# Editing a minibinder against a probable inactive acireductone dioxygenase

The target is a probable inactive acireductone dioxygenase from Rhabditida.

Target sequence: MQIWHMEPFPCGDRRLPHHVFPPKKITADQLLQLTGVVYYKVDLDDTVAMKKRLSRVKNERKVNSSDMLTINDSIPDINDKLEEYYEPTTKDQDVVSLIMDGSCYYDVEPEEDEWIRIHLERGDLIVIPKGVSHRFTVTPQNYVQMQRFFPKKPDDVQG

Starting binder: QDEEDEEDLLEFLAMQKIVKLIRDNPPKIDGSAKLRIKFDFDKNTVYAYLYTSNGTKRLEFSKKKLLEEEEEKQ

The predicted pose of the binder on its target:
């Protein structure tokens, strides 16, 4: 995972890095302090460690259901989809995402029009707190598979 | 407890297989990039149900093969 301040008015392809100049990278601890976003490294090649980490995150965040978001070059109208995902949004619940393969960006906006770009790769897990403005896109790799985790609904008993 | 731990392990191993399958054979999902995945188990088999806007796909994985492949990765 790498994290940096974005240039204030990025031009061109949103999938480019868009660092401020000169580049201003920040640490995971600074990200937490500035935005409330939490980072966990998940070793997807160590099954025991991965299971332990995911079980802890699921308990702490009260999530027990999931889906898989898959972005690749075979998706029809991929640019329209990426525009949709890049619209700044807030959620009424924590956003919990684990990158299973590929890469992506989550951008977070702790202050109006001030964006921090988070470059996520395989094994990176983030928690974006409810109410924090964010957006999503892919890198120029144009490929990610990510598992997203959601709260169990009280009346959702479908197996 | 040990049974629940084994099912969690098998679910993870099956998920890794599914990630590779999607990477190697990317599905064309009409207007949708989202998959909901549910797992179920019998004595010898892990079932994975992939729910998309275009329908449901069922995949089957041998518990024995998943566990043997994991042991060989050491």
């Amino acid at each position: 995972m790498q994290i940096w301040h974005m240039e204030p008015f990025p031009c061109g392809d949103r999938r480019l890095p868009h660092h401020v100049f000169p580049p201003k990278k920040i640490t995971a601890d600074q990200l937490l302090q500035l935005t409330g976003v939490v980072y966990y490294k998940v070793d997807l090649d160590d099954t025991v460690a991965m299971k332990k980490r995911l079980s802890r995150v699921k308990n702490e965040r009260k999530v027990n259901s999931s889906d898989m978001l898959t972005i690749n070059d075979s998706i029809p109208d991929i640019n329209d989809k990426l525009e949709e995902y890049y619209e700044p949004t807030t959620k009424d619940q924590d956003v919990v995402s684990l990158i299973m393969d590929g890469s992506c960006y989550y951008d977070v906006e702790p202050e109006e029009d001030e964006w921090i770009r988070i470059h996520l790769e395989r094994g990176d897990l983030i928690v974006i707190p409810k109410g924090v403005s964010h957006r999503f896109t892919v890198t120029p790799q144009n490929y990610v598979q990510m598992q997203r985790f959601f709260p169990k609904k009280p009346d959702d008993v479908q197996g | 407890q040990d049974e629940e731990d084994e099912e969690d392990l098998l679910e993870f191993l099956a998920m890794q297989k599914i990630v590779k399958l999607i990477r190697d054979n990317p599905p064309k999902i009409d207007g949708s990039a989202k998959l909901r995945i549910k797992f179920d188990f019998d004595k010898n088999t892990v079932y994975a149900y992939l729910y998309t806007s275009n329908g449901t796909k069922r995949l089957e994985f041998s518990k024995k093969k998943l566990l043997e492949e994991e042991e060989e990765k050491q």

Every structure and binding change below is computed by a predictive model, and none is measured.

## Round 1: p.Asp5His/p.Asp8Glu/p.Ile22Leu/p.Leu35Ser

The starting binder is the first template. On its first helix, Asp5 forms a salt bridge with target Lys51, Asp8 grazes that lysine, and Ile22 rests against target Gln145. Leu35, on its first strand, pairs backbones with target Met68.

With these edits, the binder's predicted hold on the target loosens sharply. No reliable pose emerges, so the cause is uncertain, though serine may support the strand less well than leucine.

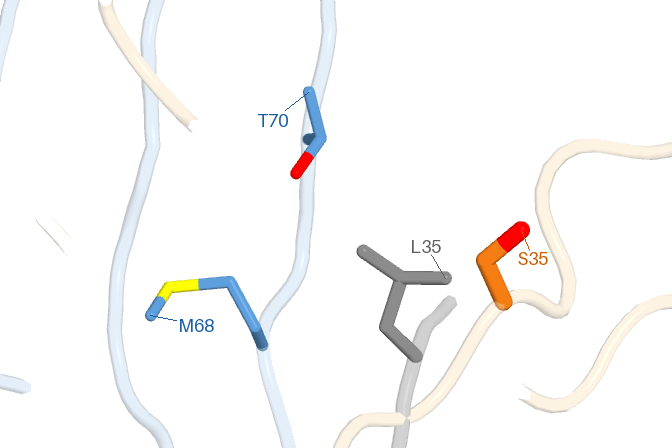
Binder p.Leu35Ser is overlaid on the earlier pose, with the old side chain gray, the new one orange, and target Met68 and Thr70 blue. The close-ups each come from a single predicted structure, whose polar contacts are dashed; the description keeps to bonds found in a majority of the models.

## Round 2: p.Phe12Tyr/p.Met15His/p.Val19Leu/p.Gly31Gln

Along the first helix, Phe12 touches target Leu44 and Met50, Met15 touches target Met68, and Val19 meets target Met100, Asp101 and Gln145. The binder's loop residue Gly31 skims target Lys81.

On this prediction, the edits would make binding much weaker. The binder cannot be placed with confidence. Plausibly, the polar groups of tyrosine and histidine suit this methionine-rich surface poorly.

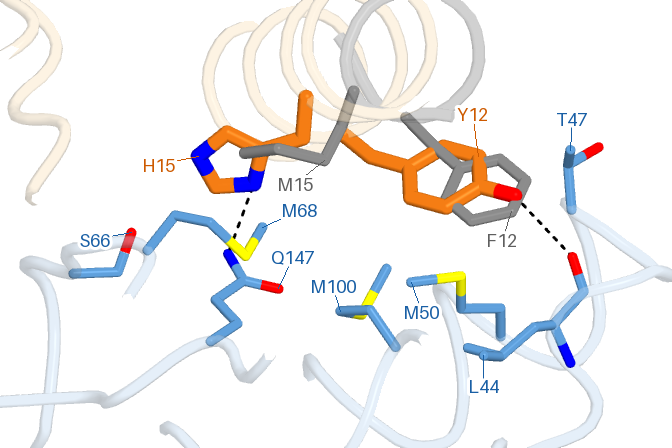
Binder p.Phe12Tyr/p.Met15His is shown with target Leu44, Met50, Met68 and Met100.

## Round 3: p.Gln16Leu/p.Ala33Leu

Helix residue Gln16 lightly contacts target Leu44, Met100 and Arg122, while strand residue Ala33 pairs backbones with target Thr70.

Against the template, this variant roughly ties on predicted affinity and is not kept. Leu33 preserves the pairing and nestles among target Leu69, Ile71, Ile75, Ile78, Lys81 and Tyr85, while Leu16 stays peripheral. The contacts don't explain why the extra packing brings no gain.

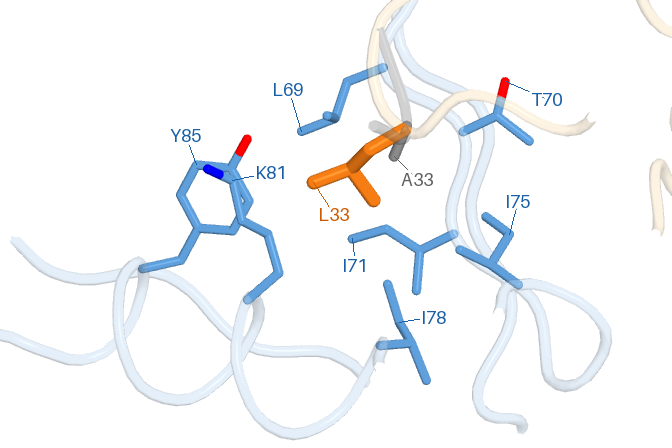
Binder p.Ala33Leu is shown with target Leu69, Ile71, Ile75 and Tyr85.

## Round 4: p.Leu9Glu/p.Arg36Tyr

Leu9 on the helix leans on target Thr47, and Arg36 on the strand brushes target Asp67.

With this pair, the modelled hold loosens greatly. The binder shifts, Glu9 takes over Asp5's salt bridge to target Lys51, and Tyr36 finds no lasting partner. The new charge may draw the helix out of position.

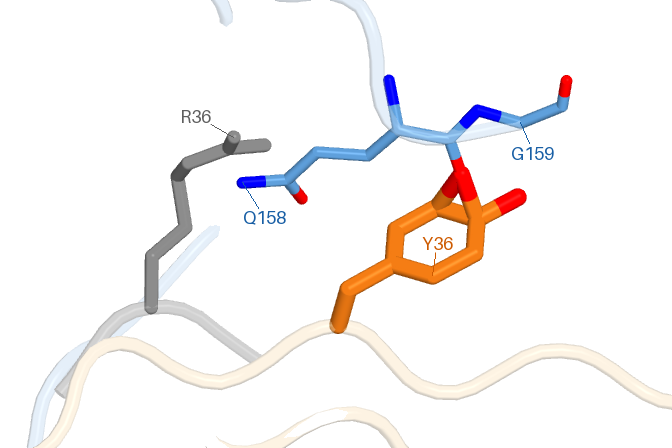
Binder p.Arg36Tyr appears near target Gln158 and Gly159, with the old binder overlaid on the new pose.

## Round 5: p.Asp8Ala/p.Arg23Asn/p.Ile29Val/p.Glu70His

Arg23, late in the first helix, forms a salt bridge with target Asp101 and lies against target Tyr143. Glu70, on the second helix, hydrogen-bonds to target Thr47. Asp8 and loop residue Ile29 only graze target Lys51 and Pro76, respectively.

On this prediction, the combination would make binding far weaker. In a shifted pose, Ala8 meets target Leu54 and Ser55, Asn23 bonds to target Gln145, and His70 retains target Thr47. Losing the salt bridges from binder positions 5 and 23 probably contributes.

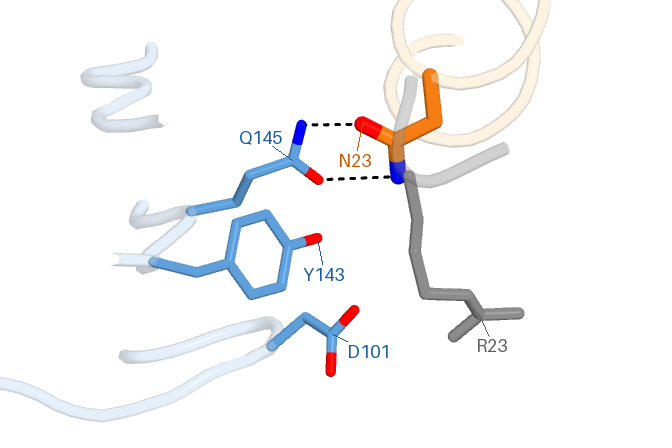
Binder p.Arg23Asn is shown with target Asp101, Tyr143 and Gln145.

## Round 6: p.Ser32Ala/p.Ala33Asn

Loop residue Ser32 just reaches target Lys81, beside Ala33's backbone pairing with target Thr70.

Against the template, this variant is about level on computed affinity and is set aside. Asn33 keeps the pairing, adds a hydrogen bond to the same target backbone and touches target Ile75. The pairing apparently tolerates quite different side chains.

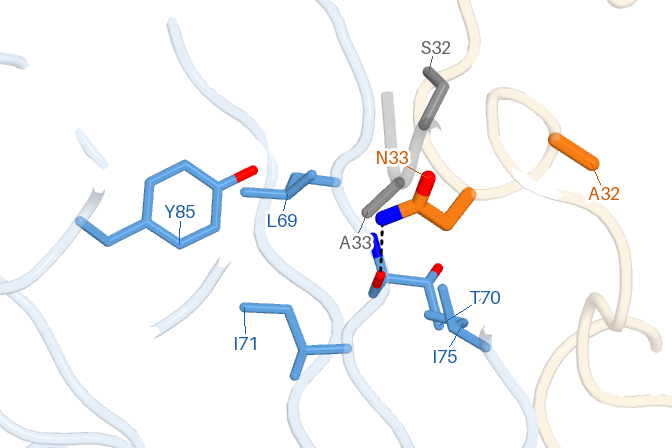
Binder p.Ser32Ala/p.Ala33Asn is shown with target Leu69, Thr70 and Ile75.

## Round 7: p.Ile22Met/p.Ser32Val/p.Ala33Leu/p.Leu35Val

Ile22 contacts target Gln145 and Ser32 skims target Lys81. Ala33 and Leu35 pair with the target strand at Thr70 and Met68.

With these edits, the predicted hold tightens, and the variant becomes the template. Met22 now also reaches target Thr70, Leu33 sits against target Leu69, Ile75 and Lys81, and Val35 adds packing against target Met68. Elsewhere, Asp8 gains a salt bridge to target Lys58 and Glu11 bonds to target Ser66, while Asp5 loses its bridge.

Leu33 brought no net gain in round 3, so its companions probably matter, perhaps through valine's preference for strands or methionine's reach.

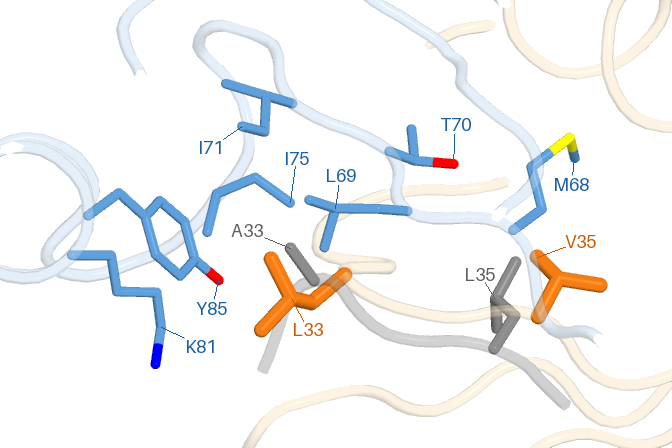
Binder p.Ala33Leu/p.Leu35Val is shown with target Met68, Leu69, Thr70 and Ile75.

## Round 8: p.Arg36Ile/p.Glu70Asn

Arg36 has only glancing contact with target Ser66, Asp67 and Gly159, and Glu70 bonds to target Thr47.

On this prediction, the pair would make binding stronger, and both edits carry forward. Ile36 remains marginal and Asn70 keeps the bond, while Glu11 gains one to target Gln147. Beta-branched isoleucine may steady the strand, but neither edit is tested alone.

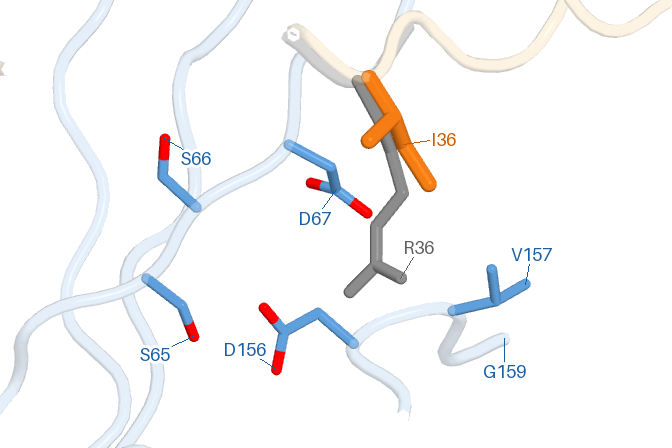
Binder p.Arg36Ile is shown with target Ser66, Asp67 and Gly159.

## Round 9: p.Leu9Gln/p.Val19Tyr

Leu9 now lies against target Thr47 and Lys51, and Val19 against target Met68, Asp101 and Gln145.

Against the template, this variant loses on predicted affinity. Tyr19 hydrogen-bonds to target Arg122 and the backbone of target Met100, but the binder moves, Gln9 makes little contact, and Phe12 leaves target Leu44 and Met100. The bulky tyrosine may lever the helix from its seat.

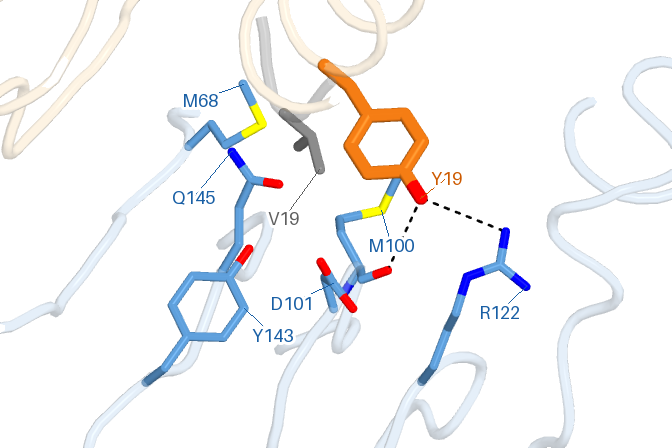
Binder p.Val19Tyr is shown with target Met68, Met100, Arg122 and Gln145.

## Round 10: p.Leu9Thr/p.Phe12Val/p.Arg23Asn/p.Val35Ala

Leu9 covers target Thr47 and Lys51, and Phe12 covers target Leu44, Met50 and Met100. Arg23 bridges to target Asp101, and Val35 presses on target Met68.

With these edits, the computed hold loosens markedly. Thr9 hardly engages, Val12 misses target Leu44 and Met100, Asn23 trades the salt bridge for hydrogen bonds, and Ala35 keeps only its backbone pairing. The smaller side chains likely bury too little nonpolar surface.

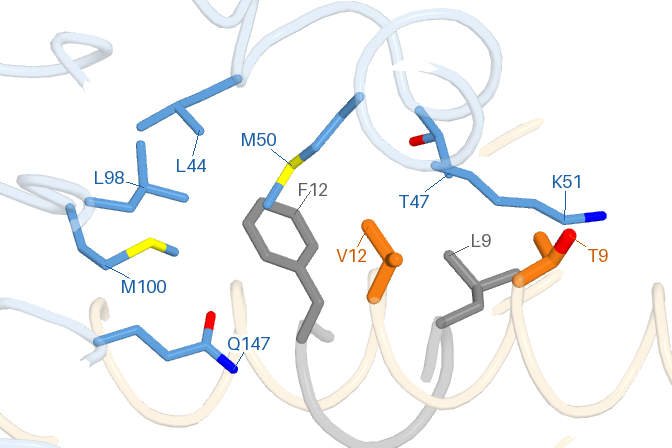
Binder p.Leu9Thr/p.Phe12Val is shown with target Leu44, Thr47, Met50 and Lys51.

## Round 11: p.Glu11Ile/p.Gln74Tyr

Helix residue Glu11 hydrogen-bonds to target Ser66 and Gln147, and the binder's terminal Gln74 to target Thr47.

On this prediction, the pair would make binding much weaker. Tyr74 preserves its predecessor's bonds, whereas Ile11 has no stable contact. That points to position 11, where isoleucine cannot replace a hydrogen-bonding carboxylate.

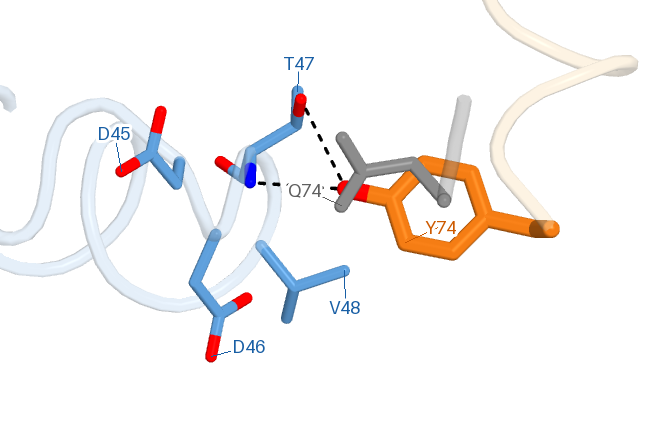
Binder p.Gln74Tyr is shown with target Asp45, Asp46, Thr47 and Val48.

## Round 12: p.Glu4Lys/p.Asn70Asp

Glu4, early in the first helix, has no regular partner, and Asn70 bonds to target Thr47.

Against the template, this variant essentially ties on modelled affinity and is not adopted. Lys4 reaches the backbone of target Asn64, Asp70 keeps target Thr47, and Glu11 loses target Gln147. The gain and loss may cancel.

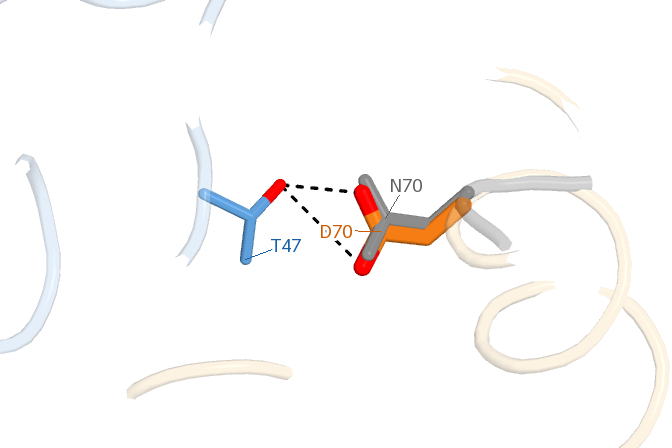
Binder p.Asn70Asp is shown with target Thr47.

## Round 13: p.Phe12Tyr/p.Lys34Thr

Phe12 occupies the target's Leu44, Met50 and Met100 patch. Strand residue Lys34 sits near target Arg148, another positive charge.

With this pair, the predicted hold loosens. Thr34 removes the like charge and touches target Asp67, but the binder shifts. Tyr12 now faces target Met50, Lys51 and Leu54, and Glu11 loses its hydrogen bonds. As in round 2, the hydroxyl may be unwelcome in the nonpolar patch.

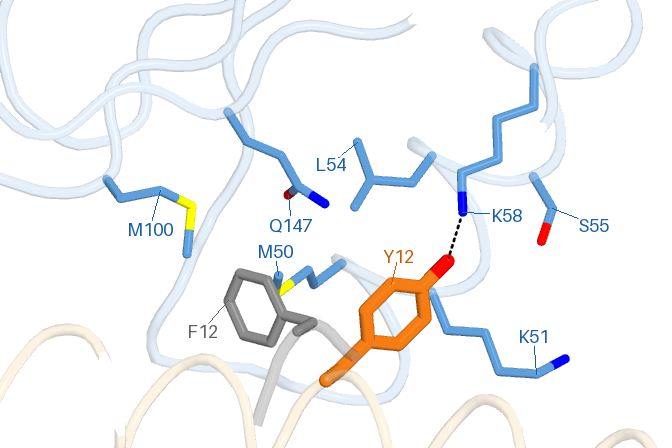
Binder p.Phe12Tyr is shown with target Met50, Lys51, Leu54 and Met100.

## Round 14: p.Glu4Met/p.Glu11Gln/p.Phe12Arg/p.Ile36Val

Glu11 bonds to target Ser66 and Gln147, beside Phe12 on its nonpolar patch. Binder Glu4 and Ile36 make little or no contact.

On this prediction, the edits would make binding far weaker. There is no trustworthy pose to inspect, but placing a charged arginine against leucine and methionines is a likely cost.

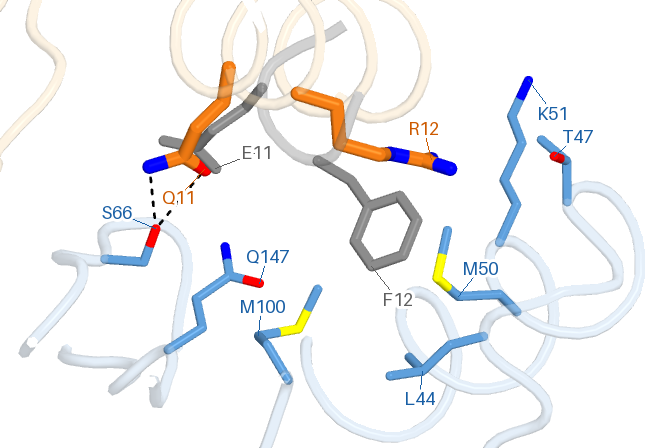
Binder p.Glu11Gln/p.Phe12Arg is shown with target Leu44, Met50, Ser66 and Gln147.

## Round 15: p.Ile29Tyr/p.Lys73Arg

Neither Ile29 in the binder's loop nor Lys73 on its second helix contacts the target consistently.

Against the template, this variant wins on predicted affinity and replaces it. Tyr29 and Arg73 also lack steady target partners, so the contacts don't explain the gain.

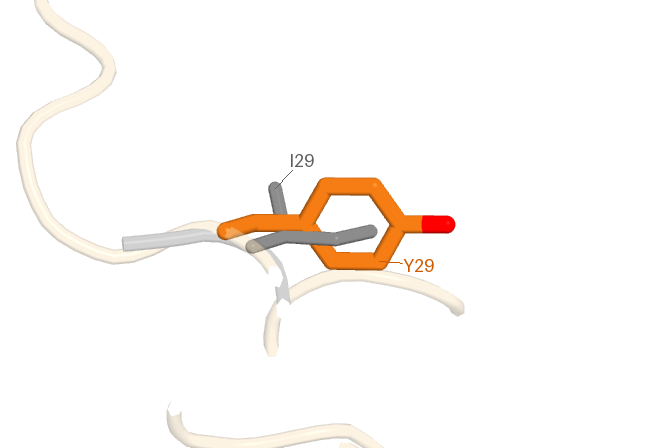
Binder p.Ile29Tyr is shown, with no target residue near enough to draw.

## Round 16: p.Gly31Ala/p.Leu33Arg

Gly31 bonds through its backbone to target Ser74, and Leu33 rests among target Leu69, Ile75 and Lys81.

With these edits, the expected hold loosens. Ala31 loses the bond, while Arg33 keeps the strand pairing but brings positive charge close to target Lys81. Repulsion, lost packing or a less flexible loop could each contribute.

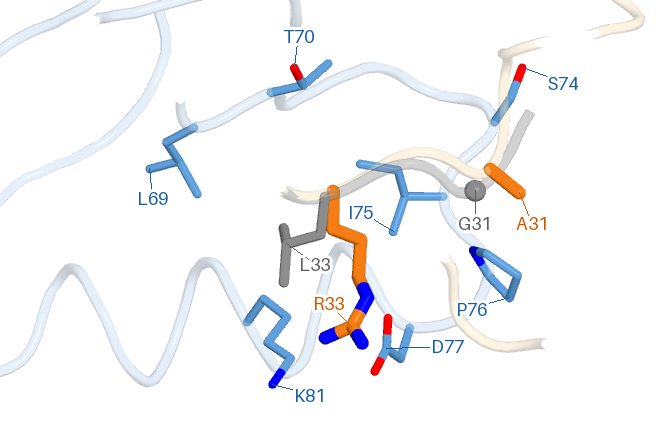
Binder p.Gly31Ala/p.Leu33Arg is shown with target Ser74, Ile75 and Lys81.

## Round 17: p.Asp8Glu/p.Phe12Met/p.Lys34Arg/p.Phe61Val

Asp8 bridges to target Lys58, Phe12 covers its usual patch, and Lys34 touches target Leu69. Phe61, on the binder's third strand, has no consistent target contact.

On this prediction, the set would leave binding about the same, so the template stays. Glu8 bridges to target Lys51 and Arg34 to target Asp67, while Met12 lies along target Thr47, Met50, Lys51 and Leu54. Methionine may be an adequate nonpolar substitute, or the new salt bridges may offset its cost.

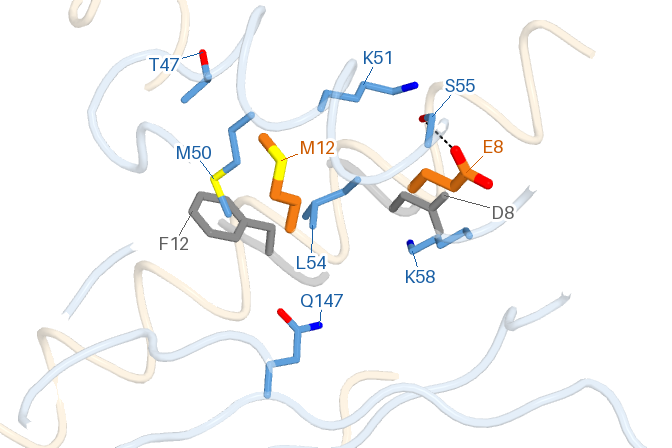
Binder p.Asp8Glu/p.Phe12Met is shown with target Met50, Lys51, Leu54 and Lys58.

## What this target wants from a binder

The best design comes from round 15 and is predicted to bind far better than the start, with a confidently modelled interface. It carries p.Ile22Met/p.Ile29Tyr/p.Ser32Val/p.Ala33Leu/p.Leu35Val/p.Arg36Ile/p.Glu70Asn/p.Lys73Arg.

Final binder: QDEEDEEDLLEFLAMQKIVKLMRDNPPKYDGVLKVIIKFDFDKNTVYAYLYTSNGTKRLEFSKKKLLEENEERQ

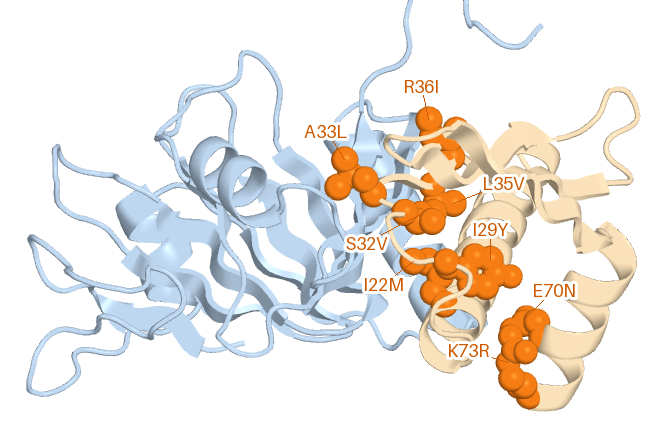
The final complex has the target pale blue, the binder pale orange, and side chains that differ from the start as orange spheres.

Because the edits come in groups, single-position preferences are inferences. On the first helix, the predictions favor a nonpolar face: Leu9 against target Thr47, Phe12 on target Leu44, Met50 and Met100, Met15, Ile18 and Val19 around target Met68, and Met22 on target Thr70. Acidic side chains flank it, with Asp8 meeting target Lys58 and Glu11 meeting target Ser66 and Gln147.

On the first strand, they favor backbone pairing with target Met68 and Thr70, supported by hydrophobic Leu33 and Val35. Binder position 70 is more permissive, since every residue tried there keeps a hydrogen bond to target Thr47.

The predictions argue against polar replacements for binder Leu9, removing the carboxylate at 11, tyrosine, valine or arginine at 12, larger residues at 19, asparagine at 23, arginine at 33, and small residues at 35. They generally favor keeping the helix and strand seated, since every variant with a shifted pose fares worse despite its new contacts.